Shaping a nanobody against a DUF2489 protein

The target, a DUF2489 domain-containing protein from Enterobacteriaceae: MDANYIAYEALVVSREAADWAVWSALGTWFSGIITLVTAFVAFRALQTWKQQERHNEKKALKAALINYRNLLVMMPETLEPSEPDCRQPALLLQDSMNQIYLHVTLMEVTFDTSEIGRQFHALYNRHAEYMQGQAHREQIAELLIPFISEPFISGAYKSKPE

The starting nanobody: EVQLVESGGGLVQAGESLRLSCAASGSISGFFGTGWYRQPPGKQREGVAAITNNGQTLYAESVKGRFAISKANAKNTVYLQMNSLRPEDTAVYYCKVFLNGVDYWGQGTQVTVSS

Computed backbone of the complex, before any changes:
């Protein structure tokens, strides 16, 4: 009786210890995984924060380009600079071009060495000609549409194969 | 041709102010926009502030609230008021004028902020 009971109690204690060892190992492994996931999320958050500032710059440029397009659609095919009815729309269009300039000039130091800078320079030249009555609205639109649609406004650190 | 002359640079203590001037010579009618740029020691030139002919402005985040760009059309001059200067603002400051589709650069003026 006593020997069998002592052997049984030793078996029960041994099994409970093994169960705790298993749960302890699982807990340690789970904690290790959570720590790695947390470190990964923190690392990704830091990288995302730096990219968020660049992303905001590109969003602002796109918004300025879209605002210009919306105004351009309402403009006549050829601007008559002396026509009084064209004065306010032309001022609004010019203000919109000024906003594009502000965003591009702070993003790019030179217009000749970046794709964004080259697209702005071409767009500005056609805009200036249009404002003098020397170009058609469609000539601006031909440059504007690719500029707005350019996924490459994502910046100099990112290249697109296409 | 347009020539630009920066002035107002120098050595100052942290927390002090400087005003930079960019005076344009020659014919500048049709002046589209002006920007201030800086090149910190050992770094690439970076945009600081810009102003357009109708007075619209934009600032880099690092200087927003501390720097103010303005212009005096009658004097053909653009100013950069730099307040609450920090050692990291130490750089050569350049002005750039965008006129008739062409960029014109000044020679640069040194700004040094000691701690």
């Amino acid at each position: 009786m006593d020997a069998n009971y002592i052997a049984y109690e030793a078996l029960v204690v041994s099994r409970e210890a093994a169960d705790w060892a298993v749960w302890s190992a699982l807990g340690t492994w789970f904690s290790g995984i959570i720590t790695l996931v947390t470190a990964f999320v923190a690392f990704r958050a830091l990288q995302t924060w730096k990219q968020q500032e660049r992303h905001n710059e590109k969003k602002a440029l796109k918004a300025a380009l879209i605002n210009y397009r919306n105004l351009l659609v309402m403009m006549p095919e050829t601007l008559e600079p002396s026509e009084p009815d064209c004065r306010q729309p032309a001022l609004l269009l010019q203000d919109s071009m000024n906003q594009i300039y502000l965003h591009v000039t702070l993003m790019e130091v030179t217009f000749d060495t970046s794709e964004i800078g080259r697209q702005f320079h071409a767009l500005y030249n056609r805009h200036a000609e249009y404002m003098q009555g020397q170009a058609h609205r469609e000539q601006i639109a031909e440059l504007l549409i690719p500029f707005i649609s350019e996924p490459f406004i994502s910046g100099a650190y990112k290249s697109k194969p296409e | 041709e347009v020539q630009l002359v920066e002035s107002g640079g120098g050595l100052v203590q942290a927390g002090e102010s400087l005003r930079l001037s960019c005076a344009a010579s020659g014919s500048i009618s049709g002046f589209f926009g002006t920007g201030w740029y800086r090149q910190p020691p050992g770094k690439q030139r970076e945009g600081v502030a810009a102003i357009t002919n109708n007075g619209q402005t934009l600032y880099a985040e690092s200087v927003k609230g501390r720097f103010a760009i303005s212009k005096a059309n009658a004097k053909n001059t653009v100013y950069l008021q730099m307040n609450s200067l920090r050692p990291e603002d130490t750089a050569v400051y350049y002005c750039k004028v965008f006129l008739n589709g062409v960029d014109y650069w000044g020679q640069g003026t040194q700004v040094t902020v000691s701690s």

The site is largely helical, running from target Asp95 to Leu106 and including Phe120, His121 and Tyr124, with Val109, Phe111 and Asp112 in a loop. Numbering is sequential along each chain, not by an antibody scheme. Every structure and outcome here is computed, and nothing was measured in a lab. Each trial makes swaps in the baseline, the best nanobody so far.

Do G33M, A50Q, K96P and F98L help or hurt? They hurt predicted binding badly. No reliable complex emerges, so the cause is uncertain. The swaps enlarge binder Gly33 and Ala50, beside target Tyr101 and Leu106, remove the lysine that hydrogen-bonds to target Thr105, and take away an aromatic ring.

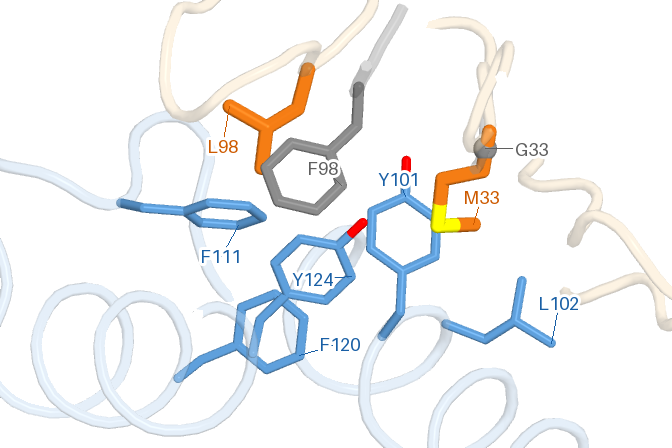
F98L and G33M laid onto the earlier pose near target Tyr101 and Phe120, with old side chains gray, new ones orange and target residues blue. Each close-up shows one of several predicted models, with close polar atoms joined by dashes; a bond that most other predictions lack is treated as absent in the text.

Briefly, what do L58G and F98L do to predicted binding? Very little. In CDR2, Gly58 gives up leucine's packing against target Leu102, His103 and Leu106. In CDR3, Leu98 keeps target Tyr101 and Phe120 but loses Tyr124. New hydrogen bonds to target Tyr101 and His121 may compensate. The baseline stays.

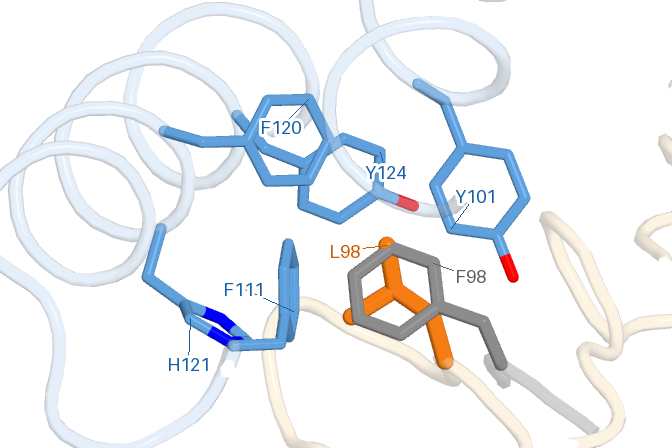
F98L among target Tyr101, Phe120 and Tyr124.

Do T34V and K96H compromise recognition of the target? No, predicted recognition improves, and both swaps are kept. In CDR1, Val34 gains a backbone hydrogen bond with target Tyr101. In CDR3, His96 trades lysine's hydrogen bond to target Thr105 for packing against Phe111, a plausible partner for a ring. Neither swap is tested alone.

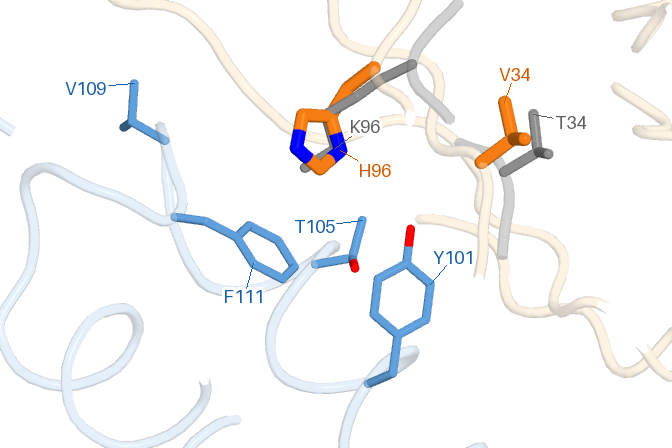
K96H and T34V near target Tyr101, Thr105 and Phe111.

True or false: I51W and Q56T barely change binding? False; predicted binding improves, and both join the baseline. Their own contacts do not explain it: Trp51 only grazes target Leu102, and Thr56 loses glutamine's hydrogen bond to target Gln99. However, binder Thr52 and Asn53 gain hydrogen bonds to target Asn98, so CDR2 may sit better.

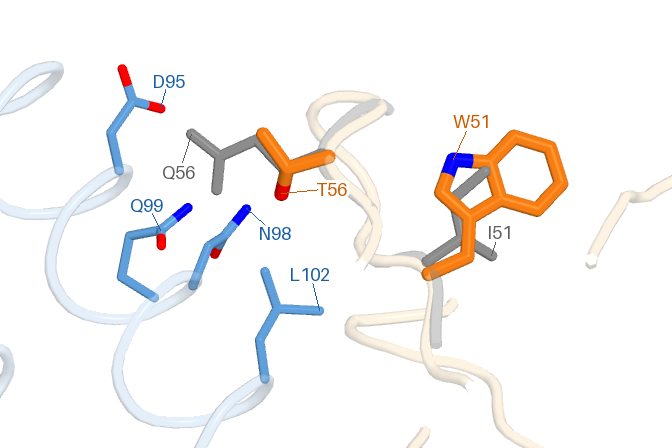
Q56T and I51W near target Asn98, Gln99 and Leu102.

Should G33Y and N53H go into an affinity-maturation round? No; predicted binding collapses, leaving no dependable pose. A tyrosine may not fit where binder Gly33 brushes target Tyr101, and histidine may not reproduce the hydrogen bond from binder Asn53 to target Asn98.

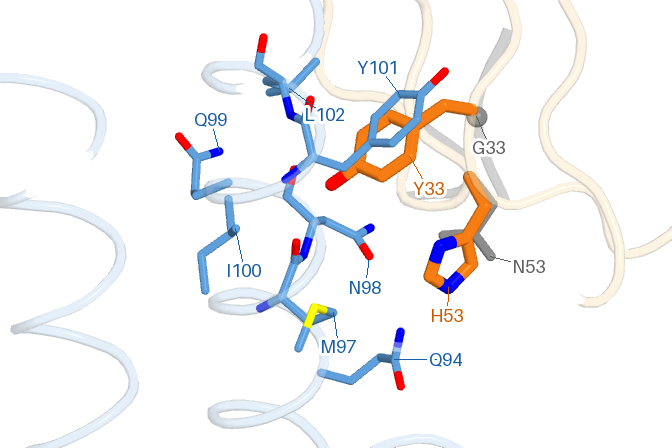
G33Y and N53H laid onto the earlier pose near target Asn98 and Tyr101.

Which way do F31I, G35T, Y59V and N100G shift affinity? Upward, by prediction, and all are carried forward. Where glycine only skimmed target Tyr101, Thr35 in CDR1 hydrogen-bonds to both Tyr101 and Thr105, a natural pairing of hydroxyl groups. Framework Tyr37 also regains its hydrogen bonds to target Thr105. The other swapped residues make little or no contact, so Thr35 is the likeliest contributor, though it is not isolated.

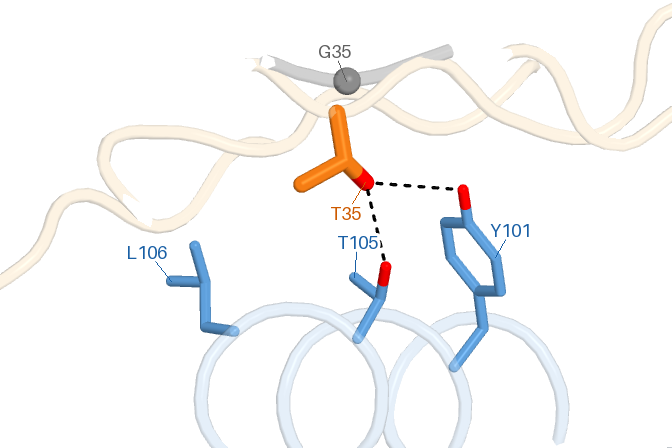
G35T beside target Tyr101, Thr105 and Leu106.

Do A50S and N53I help or hurt? They hurt predicted binding and are dropped. Ser50 keeps alanine's contact with target Leu106 and adds a hydrogen bond to Thr105, but binder Tyr37 loses one there. Ile53 has no polar side chain to offer target Asn98, and binder Thr52 loses its bond to that residue too.

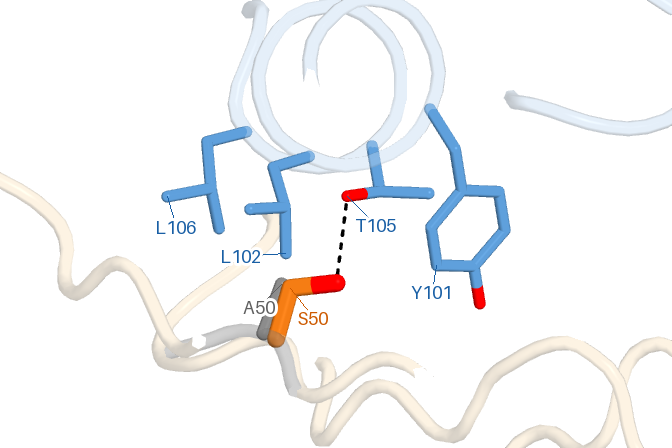
A50S near target Leu102, Thr105 and Leu106.

In short, how do F32H and T56F affect predicted binding? They impair it. Binder Phe32 lay against target Met97, Asn98, Tyr101 and Tyr124; histidine hydrogen-bonds to Asn98 but loses the greasy Met97. Phe56 gains packing on target Asp95 and Gln99, polar partners that may reward a hydrophobic ring poorly.

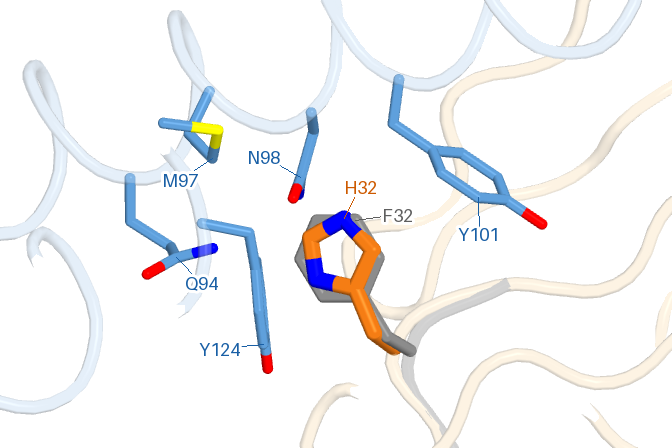
F32H among target Met97, Asn98, Tyr101 and Tyr124.

Do G33T and F98Y compromise recognition? Yes, severely in the model, which finds no convincing pose. Threonine adds bulk beside target Tyr101. Binder Phe98 nestles among target Tyr101, Phe111, Phe120, His121 and Tyr124, where an extra hydroxyl could lack room or a partner.

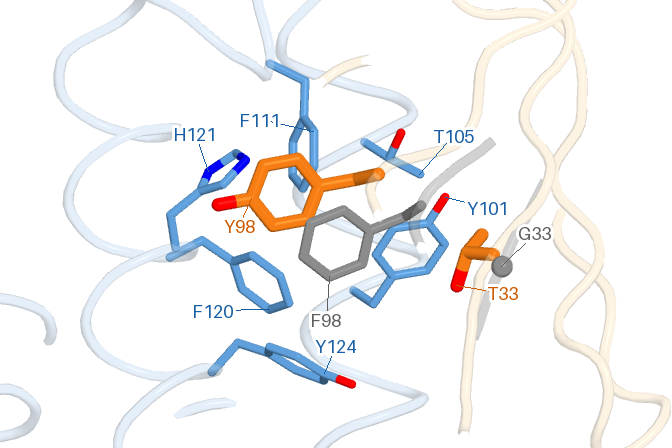
F98Y and G33T laid onto the earlier pose near target Tyr101, Phe111 and Phe120.

True or false: G33P, T52S, G101F and D103E leave binding much as it is? False; predicted binding deteriorates sharply, with no trustworthy pose. The swaps disturb binder Thr52, which bonds to target Asn98, and binder Asp103, which bonds to target His121, and they replace two flexible glycines. Every replacement of binder Gly33 has accompanied a collapse, suggesting tight space or a backbone shape that needs glycine.

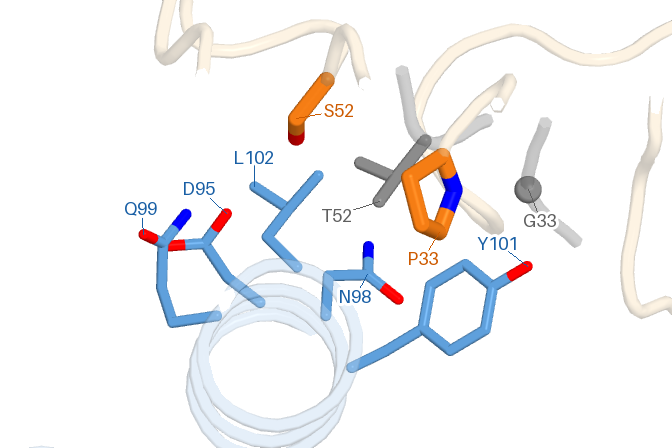
T52S and G33P near target Asn98, Tyr101 and Leu102.

Should T52I and L58V go forward for maturation? No; they are predicted to undermine binding greatly. Ile52 keeps threonine's packing but lacks the hydroxyl that bonded to target Asn98. Binder Asn53 and Asn54 also lose hydrogen bonds, to target Asn98 and Asp95 respectively. Val58 loses target His103, but an earlier variant tolerated even glycine there, making T52I the stronger suspect.

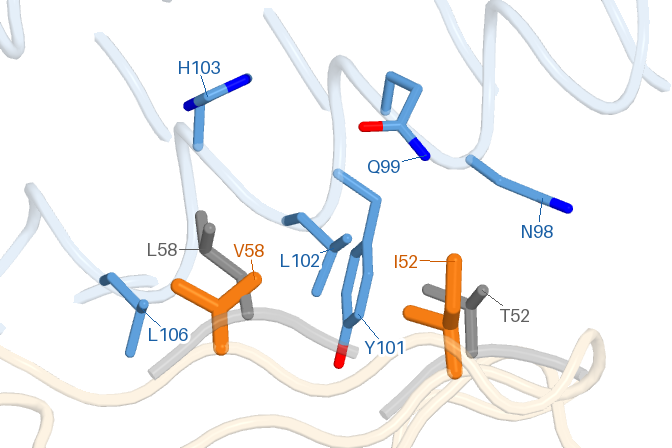
T52I and L58V near target Asn98, Leu102 and His103.

In which direction do A50Y and F98Y move affinity? Steeply downward, by prediction, and no credible complex forms. Tyrosine may be too large for binder Ala50's place against target Leu106. Yet F98Y has appeared in a collapse before, so either swap could be responsible.

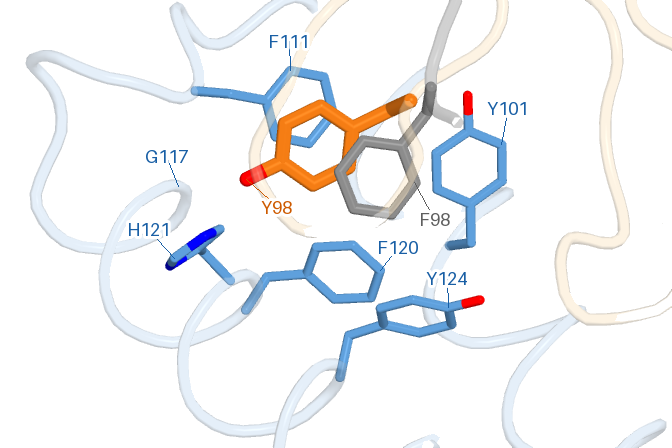
F98Y among target Tyr101, Phe111, Phe120 and Tyr124.

Do F32T, N53S, N54H and H96V help or hurt? They hurt predicted binding heavily. Without a reliable pose, blame cannot be divided. The swaps remove the binder rings facing target Met97 and Phe111, along with the asparagines that bond to target Asp95 and Asn98.

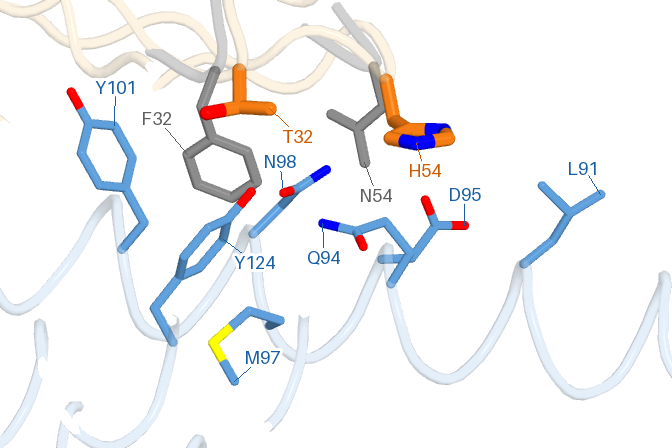
F32T and N54H near target Asp95, Met97 and Asn98.

Briefly, what do F32W and F98L mean for predicted binding? They weaken it. Despite its size, Trp32 loses packing on target Met97 and Tyr101, while Leu98 keeps only Tyr101 from the aromatic cluster. Leucine was tolerated earlier, so the cost may come from tryptophan, or from this baseline relying more on Phe98.

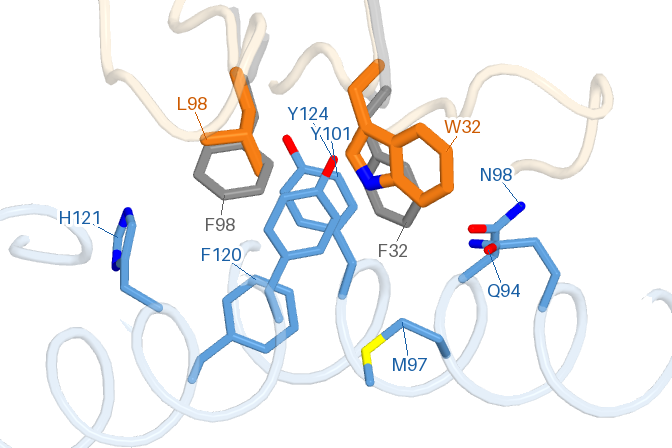
F32W and F98L near target Met97, Tyr101, Phe120 and Tyr124.

Do F32E, T57M, G101E and D103S compromise recognition? Yes, predicted recognition suffers greatly. Glu32 hydrogen-bonds to target Tyr124 but gives up phenylalanine's broad packing. Ser103 removes a like charge near target Asp112, yet loses the bond to His121. Met57 and Glu101 make little or no contact, and binder Asn53 and Asn54 let go of target Asn98.

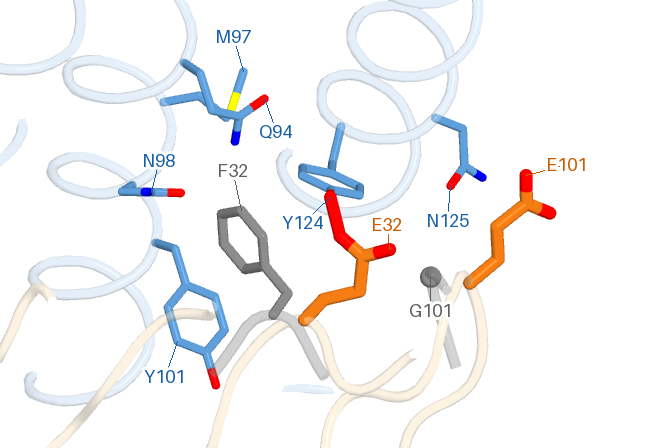
F32E and G101E near target Met97, Tyr124 and Asn125.

True or false: A50G and T56S change binding very little? True, as modelled. Gly50 loses alanine's packing against target Leu106, while Ser56 gains a hydrogen bond to target Gln99. These small changes may cancel, and the baseline stays.

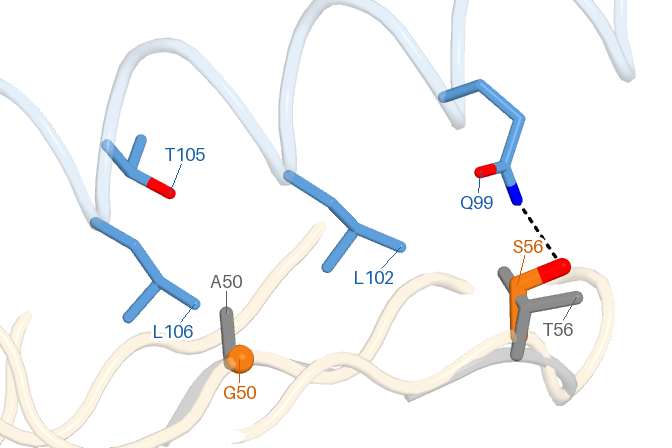
A50G and T56S near target Gln99, Leu102 and Leu106.

The best design carries F31I, T34V, G35T, I51W, Q56T, Y59V, K96H and N100G. It is predicted to bind far better than the start, with a confidently modelled interface.

Its sequence: EVQLVESGGGLVQAGESLRLSCAASGSISGIFGVTWYRQPPGKQREGVAAWTNNGTTLVAESVKGRFAISKANAKNTVYLQMNSLRPEDTAVYYCHVFLGGVDYWGQGTQVTVSS

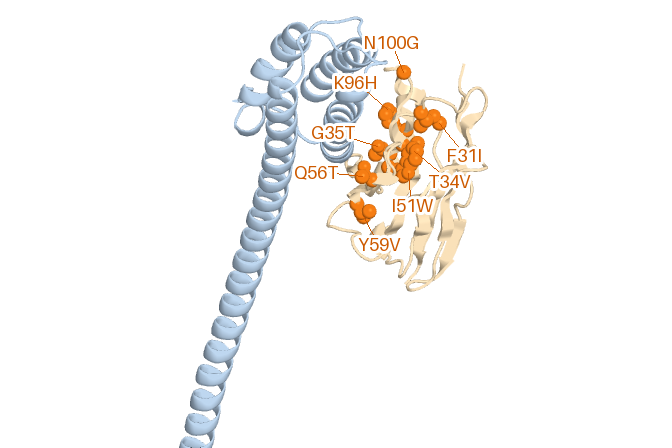
The final complex, with the target pale blue, the nanobody pale orange and the changed side chains as orange spheres.

What does this target want? The predictions favor phenylalanine at binder position 32, against target Met97, Tyr101 and Tyr124, and at binder position 98, in the aromatic cluster, with binder His96 against target Phe111. They favor polar partners for the target's polar residues: binder Thr52, Asn53 and Asn54 around target Asn98 and Asp95, binder Thr35 and Tyr37 at target Thr105, and binder Asp103 at target His121.

On the binder, they argue against replacing Gly33 or Phe32, putting bulk at position 50, tyrosine at 98, or hydrophobic side chains at 52 and 53. Positions 56 and 58 look more forgiving. Because swaps always came in groups, each of these preferences remains an inference.